# Side-chain recognition in a minibinder for the ATP synthase epsilon chain

The target is the ATP synthase epsilon chain from unclassified Actinomycetales.

Target sequence: MAGKTLRVDVVSPTGVVWSGEASQVTVPSEAGSLGVLPGREPVLAVLKEGDVRVFAGGGSQDLPISGGFVSVDDDVVTVVTSDPTTLAEFAADQAAATEEA

Starting binder: GFSYLYQERIKSGDLTLNFIFAALENVKSEIAFLTIKYKDKVSPVFFLLPFSLRIVFEDGGFFIYAEKKEDLKEAKELEKRLNEVLKEFLKQQ

A model of the two together, with the target as the first chain:
């Protein structure tokens, strides 16, 4: 797998938590730790509380998350994270605003 | 909680749009978790998409179609919001 990388974006409702190239990402899926390497088939999974581990620059970095989702396709990894309360409040606020308009 | 998930990714030149849609149990809508990427810059945009609306990206912009007449106003408002967000994101680059 030398020479191949993933494009990784870890985002929250307020912005980007981490963005860059990585050789591997590990996420805390509900079904257990899920490892992502370049060339992986498409994945869409729900994440539980835990660490997203990003392997970049010859080392690794742990990004604590409260939960969220991961999308993998074409070596692009997108992690959407926030605590469950923040996501629920965001959804409720948007639903109320849409209905008033 | 969430009933189901699906994803869609659209590439248009240097622009990549990644959607994750999650169905809400208590609202007839999905939460759309959109990540807009242009070159090396990324911006998340989270919004509700009622089940009667469909989102399409074409010709550099978002179009929101409504299946029901009562949803046309909401469709146009969401379309305007998303295109304004995209425009501001690209302007700041």
């Amino acid at each position: 797998m030398a020479g191949k990388t993933l494009r990784v974006d870890v985002v929250s409702p307020t912005g980007v938590v981490w963005s860059g190239e990585a050789s591997q990402v590990t996420v805390p899926s509900e079904a257990g730790s899920l490892g992502v390497l370049p060339g992986r088939e498409p994945v869409l999974a729900v994440l539980k509380e835990g660490d997203v581990r990003v392997f970049a620059g010859g080392g690794s970095q742990d990004l604590p998350i409260s939960g969220g989702f991961v999308s993998v396709d074409d070596d692009v990894v997108t992690v959407v994270t926030s605590d469950p309360t923040t996501l629920a409040e965001f959804a409720a606020d948007q639903a109320a605003a849409t209905e008033e308009a | 909680g969430f009933s189901y998930l699906y994803q869609e990714r659209i590439k248009s030149g240097d622009l990549t749009l990644n959607f994750i849609f999650a169905a809400l149990e208590n609202v007839k809508s999905e939460i759309a978790f959109l990540t807009i990427k242009y070159k090396d810059k990324v911006s998340p945009v989270f919004f509700l998409l009622p089940f009667s609306l469909r989102i399409v990206f074409e010709d550099g912009g978002f179009f929101i179609y409504a299946e029901k007449k009562e949803d046309l106003k909401e469709a146009k408002e969401l379309e305007k919001r998303l295109n304004e967000v995209l425009k501001e994101f690209l302007k700041q680059q």

Every structure and outcome here is a computed prediction of the interface, not a laboratory measurement.

1. I20->H is expected to reduce affinity greatly relative to the parent, meaning the best design so far, here the starting binder. The binder's I20, on its second strand, lies against target L44, F69 and S71. The mutant cannot be placed reliably on the target, which suggests that this largely nonpolar patch accepts a polar ring poorly.

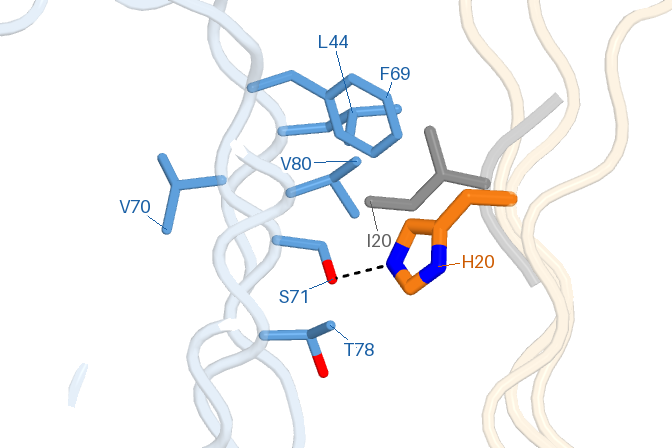
I20->H near target L44, F69 and S71, with the old side chain gray, the new one orange and target residues blue. These views use one predicted model apiece and draw its polar contacts as dashes; only those that persist from model to model count as bonds in the text.

2. F2->E is expected to reduce affinity. From a binder loop, F2 rests on target F69, whereas the mutant has no well-defined binding position. A charged carboxylate is probably a poor substitute for one aromatic ring against another.

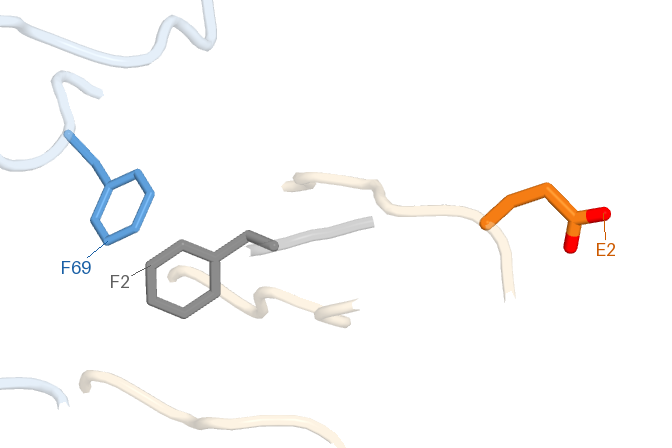
F2->E beside target F69, with the mutant laid onto the parent's pose.

3. With R9->Y, the expectation is reduced affinity. On the binder's first strand, R9 forms salt bridges with target D73 and D74 and a hydrogen bond to the D73 backbone. The mutant's placement is uncertain, but neutral tyrosine cannot supply the positive charge that this acidic site appears to favor.

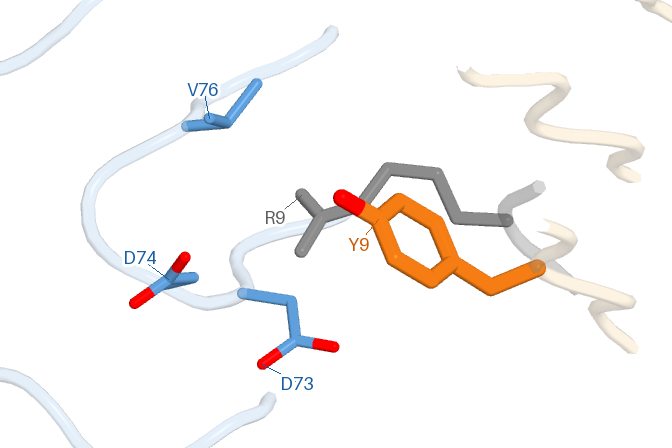
R9->Y with target D73, D74 and V76.

4. K37->R is expected to enhance affinity, and the mutant becomes the parent. The lysine, on the binder's third strand, pairs with target D9 close to the like charge of target R7. Arginine gives up that salt bridge and lies against R7. Flat guanidinium groups can stack despite their shared charge, which may explain the gain.

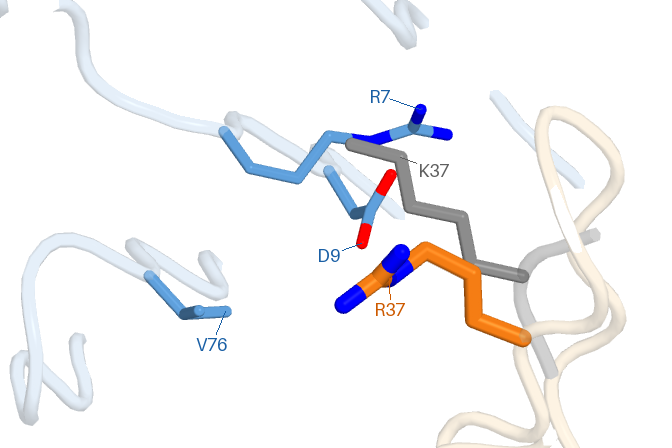
K37->R with target R7, D9 and V76.

5. Q7->S is expected to enhance affinity and is carried forward. In the first strand, glutamine hydrogen-bonds to target S71 and the backbone of V43, while serine keeps only the contact with target L44. Elsewhere, binder R37 gains a salt bridge to D9, I20 reaches V80 and L48 meets Q94, while binder F2, I31 and F46 lose touch with P84, A88 and L87, respectively. The shorter side chain may let the binder settle differently, outweighing the lost hydrogen bonds.

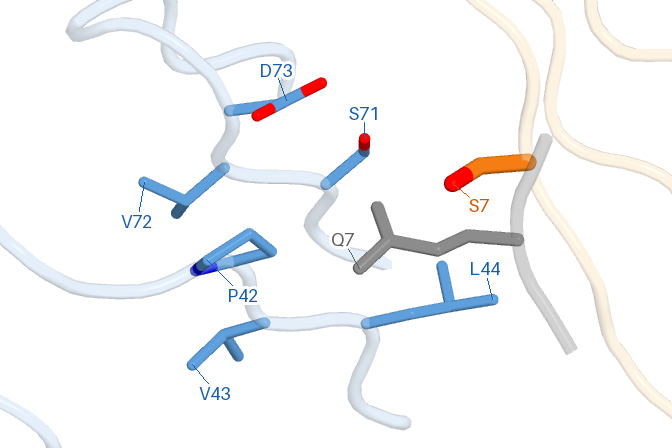
Q7->S with target V43, L44 and S71.

6. For L48->H, affinity is expected to fall. Leucine, on the binder's fourth strand, touches Q94 in a target helix, whereas histidine only grazes A91. Binder F46 gains L87 and F90, but I20 loses V80. The polar ring seems to fit this alanine-rich helix less well than leucine does.

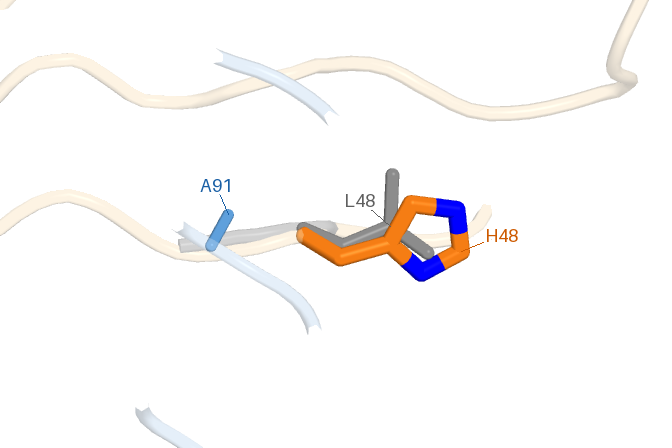
L48->H near target A91, with the parent laid onto the mutant's pose.

7. F46->L is expected to leave affinity about the same, so the parent stays. The fourth-strand phenylalanine covers target V11, S12, P13 and V80; leucine meets target F90 instead, and binder K11 loses its salt bridge to D74. One hydrophobic contact surface can apparently stand in for the other.

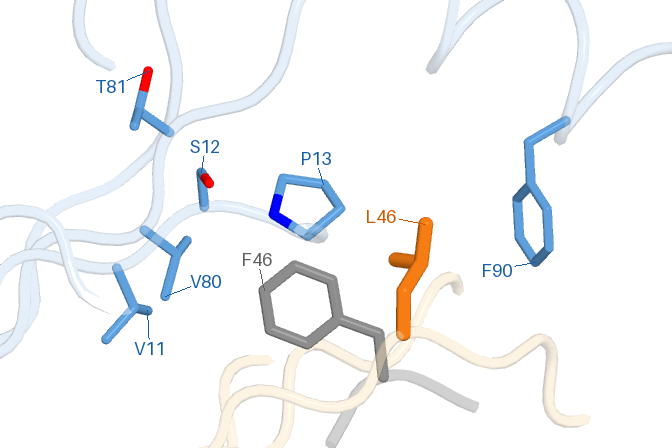
F46->L among target V11, S12, P13, V80 and F90.

8. Little change in affinity is expected from N18->S, which is not kept. The second-strand asparagine leans on target T78, which serine scarcely reaches, and binder R9 loses its salt bridge to D74. Neither contact seems essential in this setting.

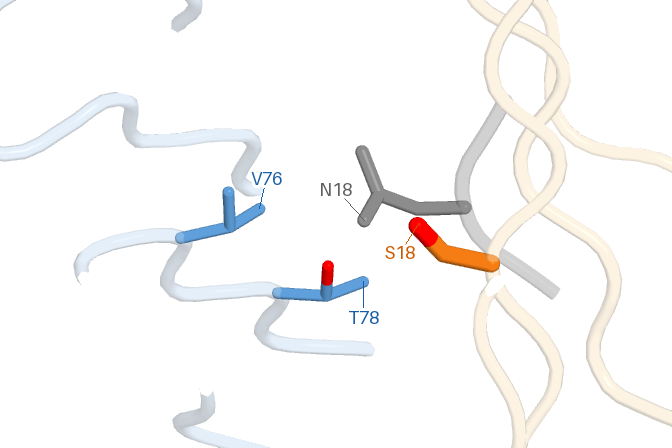
N18->S beside target V76 and T78.

9. P44->L is expected to reduce affinity sharply. The binder's fourth-strand proline sits against target V11 and G15. Leucine keeps V11 and extends to S12, P13 and V80, where binder F46 also lies. Binder T35, V42 and F46 gain contacts, but F46 loses S12, I20 loses V80 and K11 loses its salt bridge to D74. Proline's compact shape or its restraint on the backbone may matter more than broader contact.

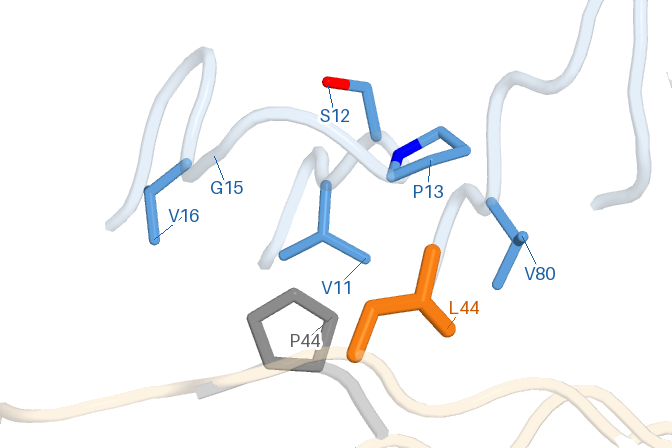
P44->L with target V11, S12, P13, G15 and V80.

10. Together, I31->L + F33->S + T35->V are expected to enhance affinity, making this mutant the parent. All lie on the binder's third strand. Position 31 moves from target F90 to P84 and L87, position 33 gives up F69 but keeps V80, and valine at 35 fits against D9, V11 and T78, which threonine only brushed. Binder F2 gains P84 and F46 gains L87 and F90, while I20 loses V80 and L48 loses Q94. Removing a bulky ring may make room for the target helix, but no replacement can be credited individually.

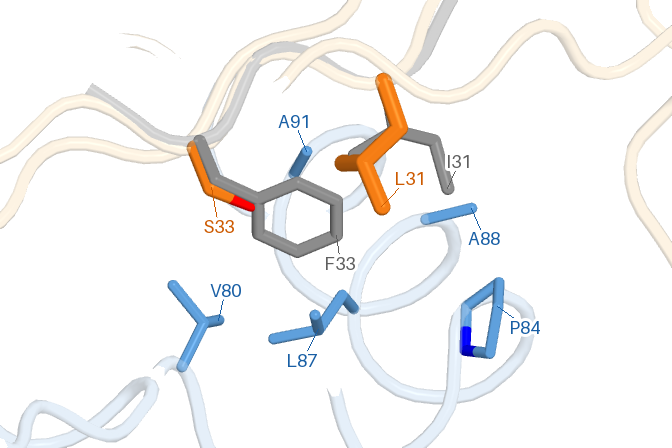
I31->L and F33->S near target V80, P84 and L87, with the parent laid onto the mutant's pose.

11. Reduced affinity is expected for L48->A. In the current parent, binder L48 spans target A88, A91 and A92, whereas alanine makes only glancing contact with A91. Such small target side chains probably need a partner long enough to reach and cover them.

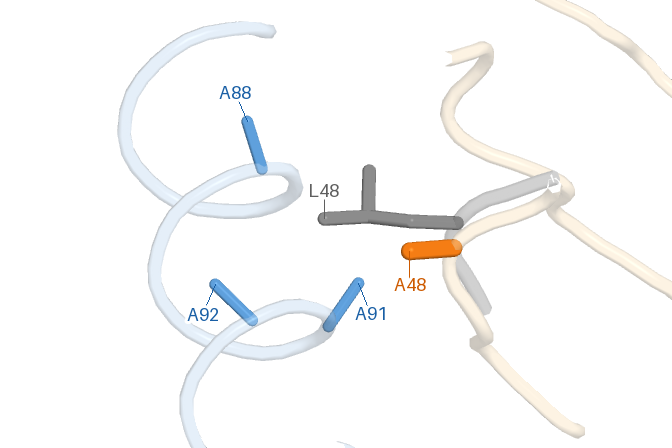
L48->A facing target A88, A91 and A92.

12. P44->Y is expected to reduce affinity. Tyrosine retains proline's contacts with target V11 and G15, adds V16, and hydrogen-bonds to the backbone of P13 and G15. These additions do not explain the decline. As with leucine, the cost may lie in losing proline's small, rigid ring.

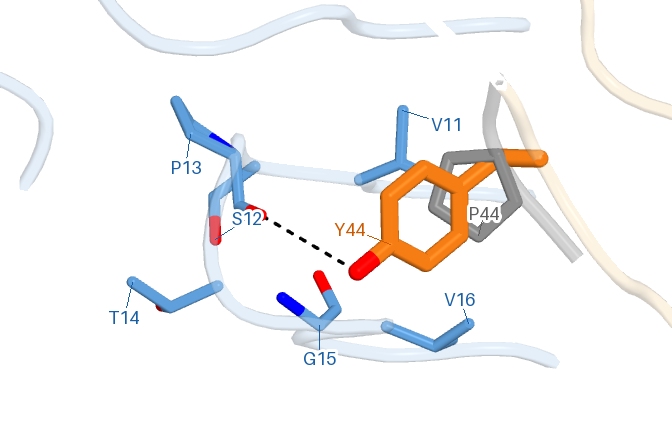
P44->Y with target V11, P13, G15 and V16.

13. The combination L31->F + S33->A + R81->E is expected to reduce affinity. Phenylalanine keeps target L87 but loses P84, and alanine touches V80 as serine did. On the binder's helix, glutamate has no steady target contact, where arginine skimmed Q94, A95 and T98. Binder F46 gains V11, while L48 loses A92. A poorer fit along the target helix is plausible, though the cause cannot be assigned to one replacement.

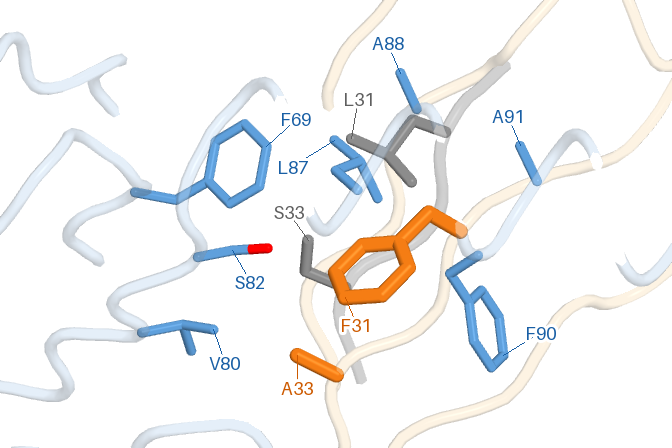
L31->F and S33->A near target V80, L87 and A91.

14. A large reduction in affinity is expected from L24->I + P44->S + L48->Y. Second-strand position 24 stays marginal, brushing target A88 but no longer P84. Serine at 44 keeps V11 without G15, tyrosine at 48 keeps only A88, and binder L31 loses P84. The result agrees with the earlier sensitivity of positions 44 and 48, although their shares cannot be separated.

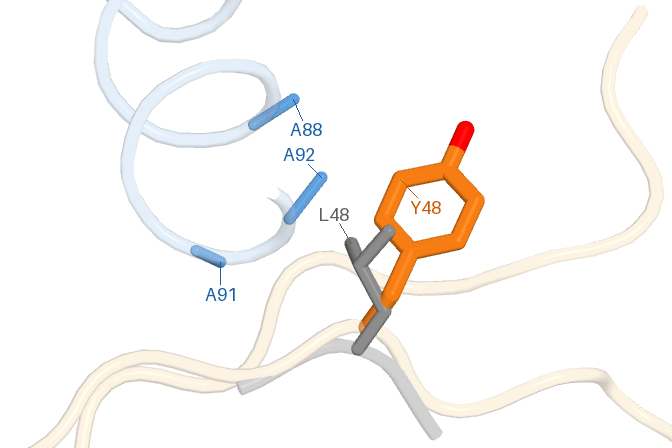
L48->Y facing target A88, A91 and A92.

15. Y6->A is expected to make little difference to affinity, and the parent is retained. Either side chain on the binder's first strand only grazes target L44, so the ring seems to contribute little to recognition.

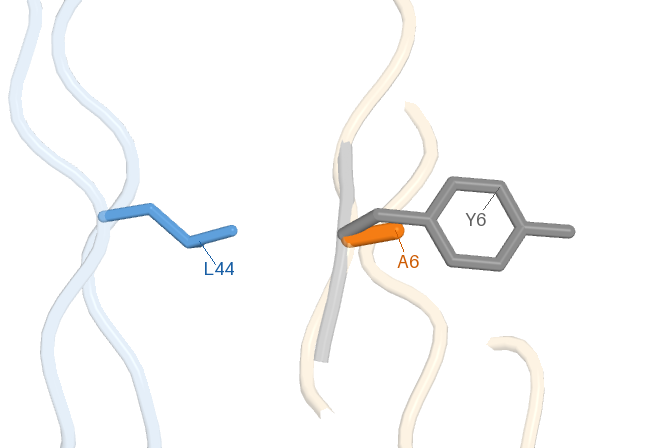
Y6->A near target L44.

16. With R81->H, expected affinity is essentially unchanged, and the replacement is not adopted. Arginine's faint contacts with target Q94, A95 and T98 shrink to a light touch on T98, and binder R37 loses its salt bridge to D9. This helix position appears peripheral, and that bridge dispensable here.

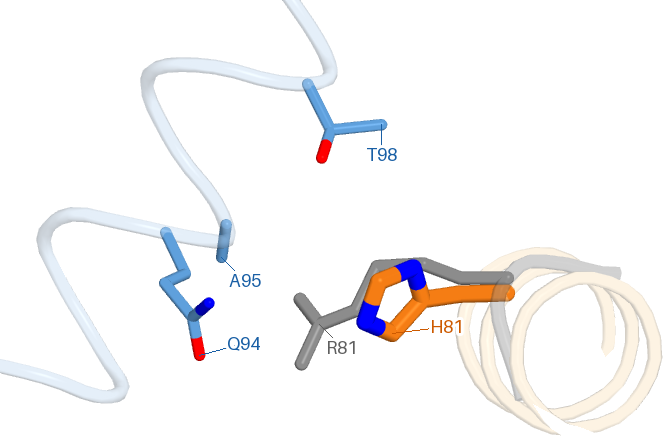
R81->H near target Q94, A95 and T98.

17. L5->I is expected to preserve affinity, leaving the parent in place. From the binder's first strand, both isomers lie against target L44 and F69. Nonpolar bulk appears to matter more here than where the side chain branches.

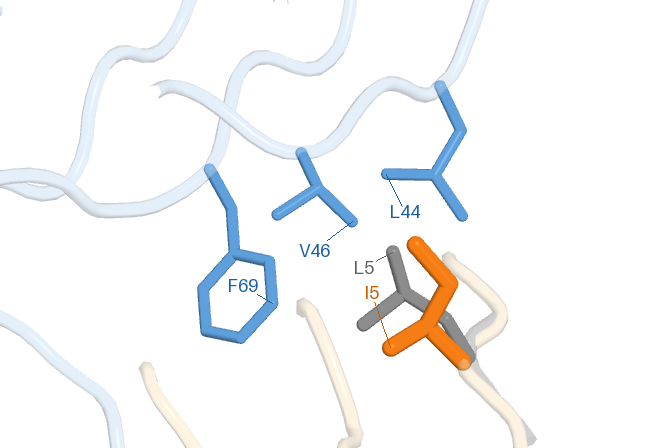
L5->I with target L44, V46 and F69.

18. L31->P is expected to reduce affinity substantially. Proline keeps leucine's contacts with target P84 and L87 and adds A88. Binder A22 and L24 also reach P84, but I20 loses target L44. Proline lacks a backbone amide hydrogen and may distort the third strand, so the benefit inferred for it at position 44 does not transfer here.

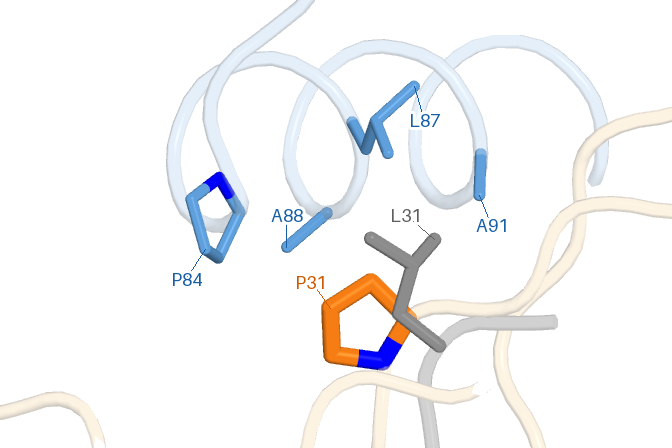
L31->P with target P84, L87, A88 and A91.

The best design overall is mutant 10, carrying Q7->S + I31->L + F33->S + T35->V + K37->R. Its interface is modelled with confidence, and it is expected to have much higher affinity than the starting binder.

Final binder: GFSYLYSERIKSGDLTLNFIFAALENVKSELASLVIRYKDKVSPVFFLLPFSLRIVFEDGGFFIYAEKKEDLKEAKELEKRLNEVLKEFLKQQ

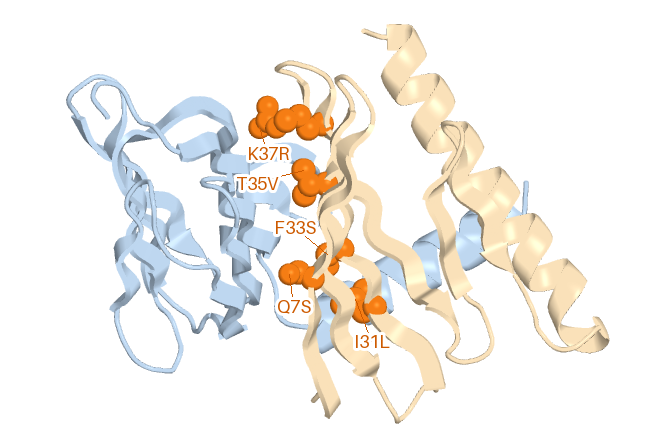
The final complex, with the target pale blue, the binder pale orange and side chains that differ from the start as orange spheres.

The predictions favor a largely hydrophobic binder surface with positive charges at its edge. Target L44 and F69 are well served by aromatic F2, aliphatic I20, and leucine or isoleucine at binder position 5, with a small serine nearby at 7. The target helix from P84 to A92 favors leucines at binder positions 31 and 48, while position 46 accepts phenylalanine or leucine. Binder S33 and V35, facing target V80 and V11, are supported only together with L31. Proline is preferred at binder position 44, against target V11 and G15. Arginine suits both position 9, opposite target D73 and D74, and position 37, beside target R7 and D9. Binder positions 6, 18 and 81 tolerate the single replacements tried.

The predictions argue against histidine at binder position 20, glutamate at 2, loss of the charge at 9, a small or polar side chain at 48, bulky replacements for P44, and proline at 31. They favor fit and backbone compatibility over simply adding contacts or hydrogen bonds.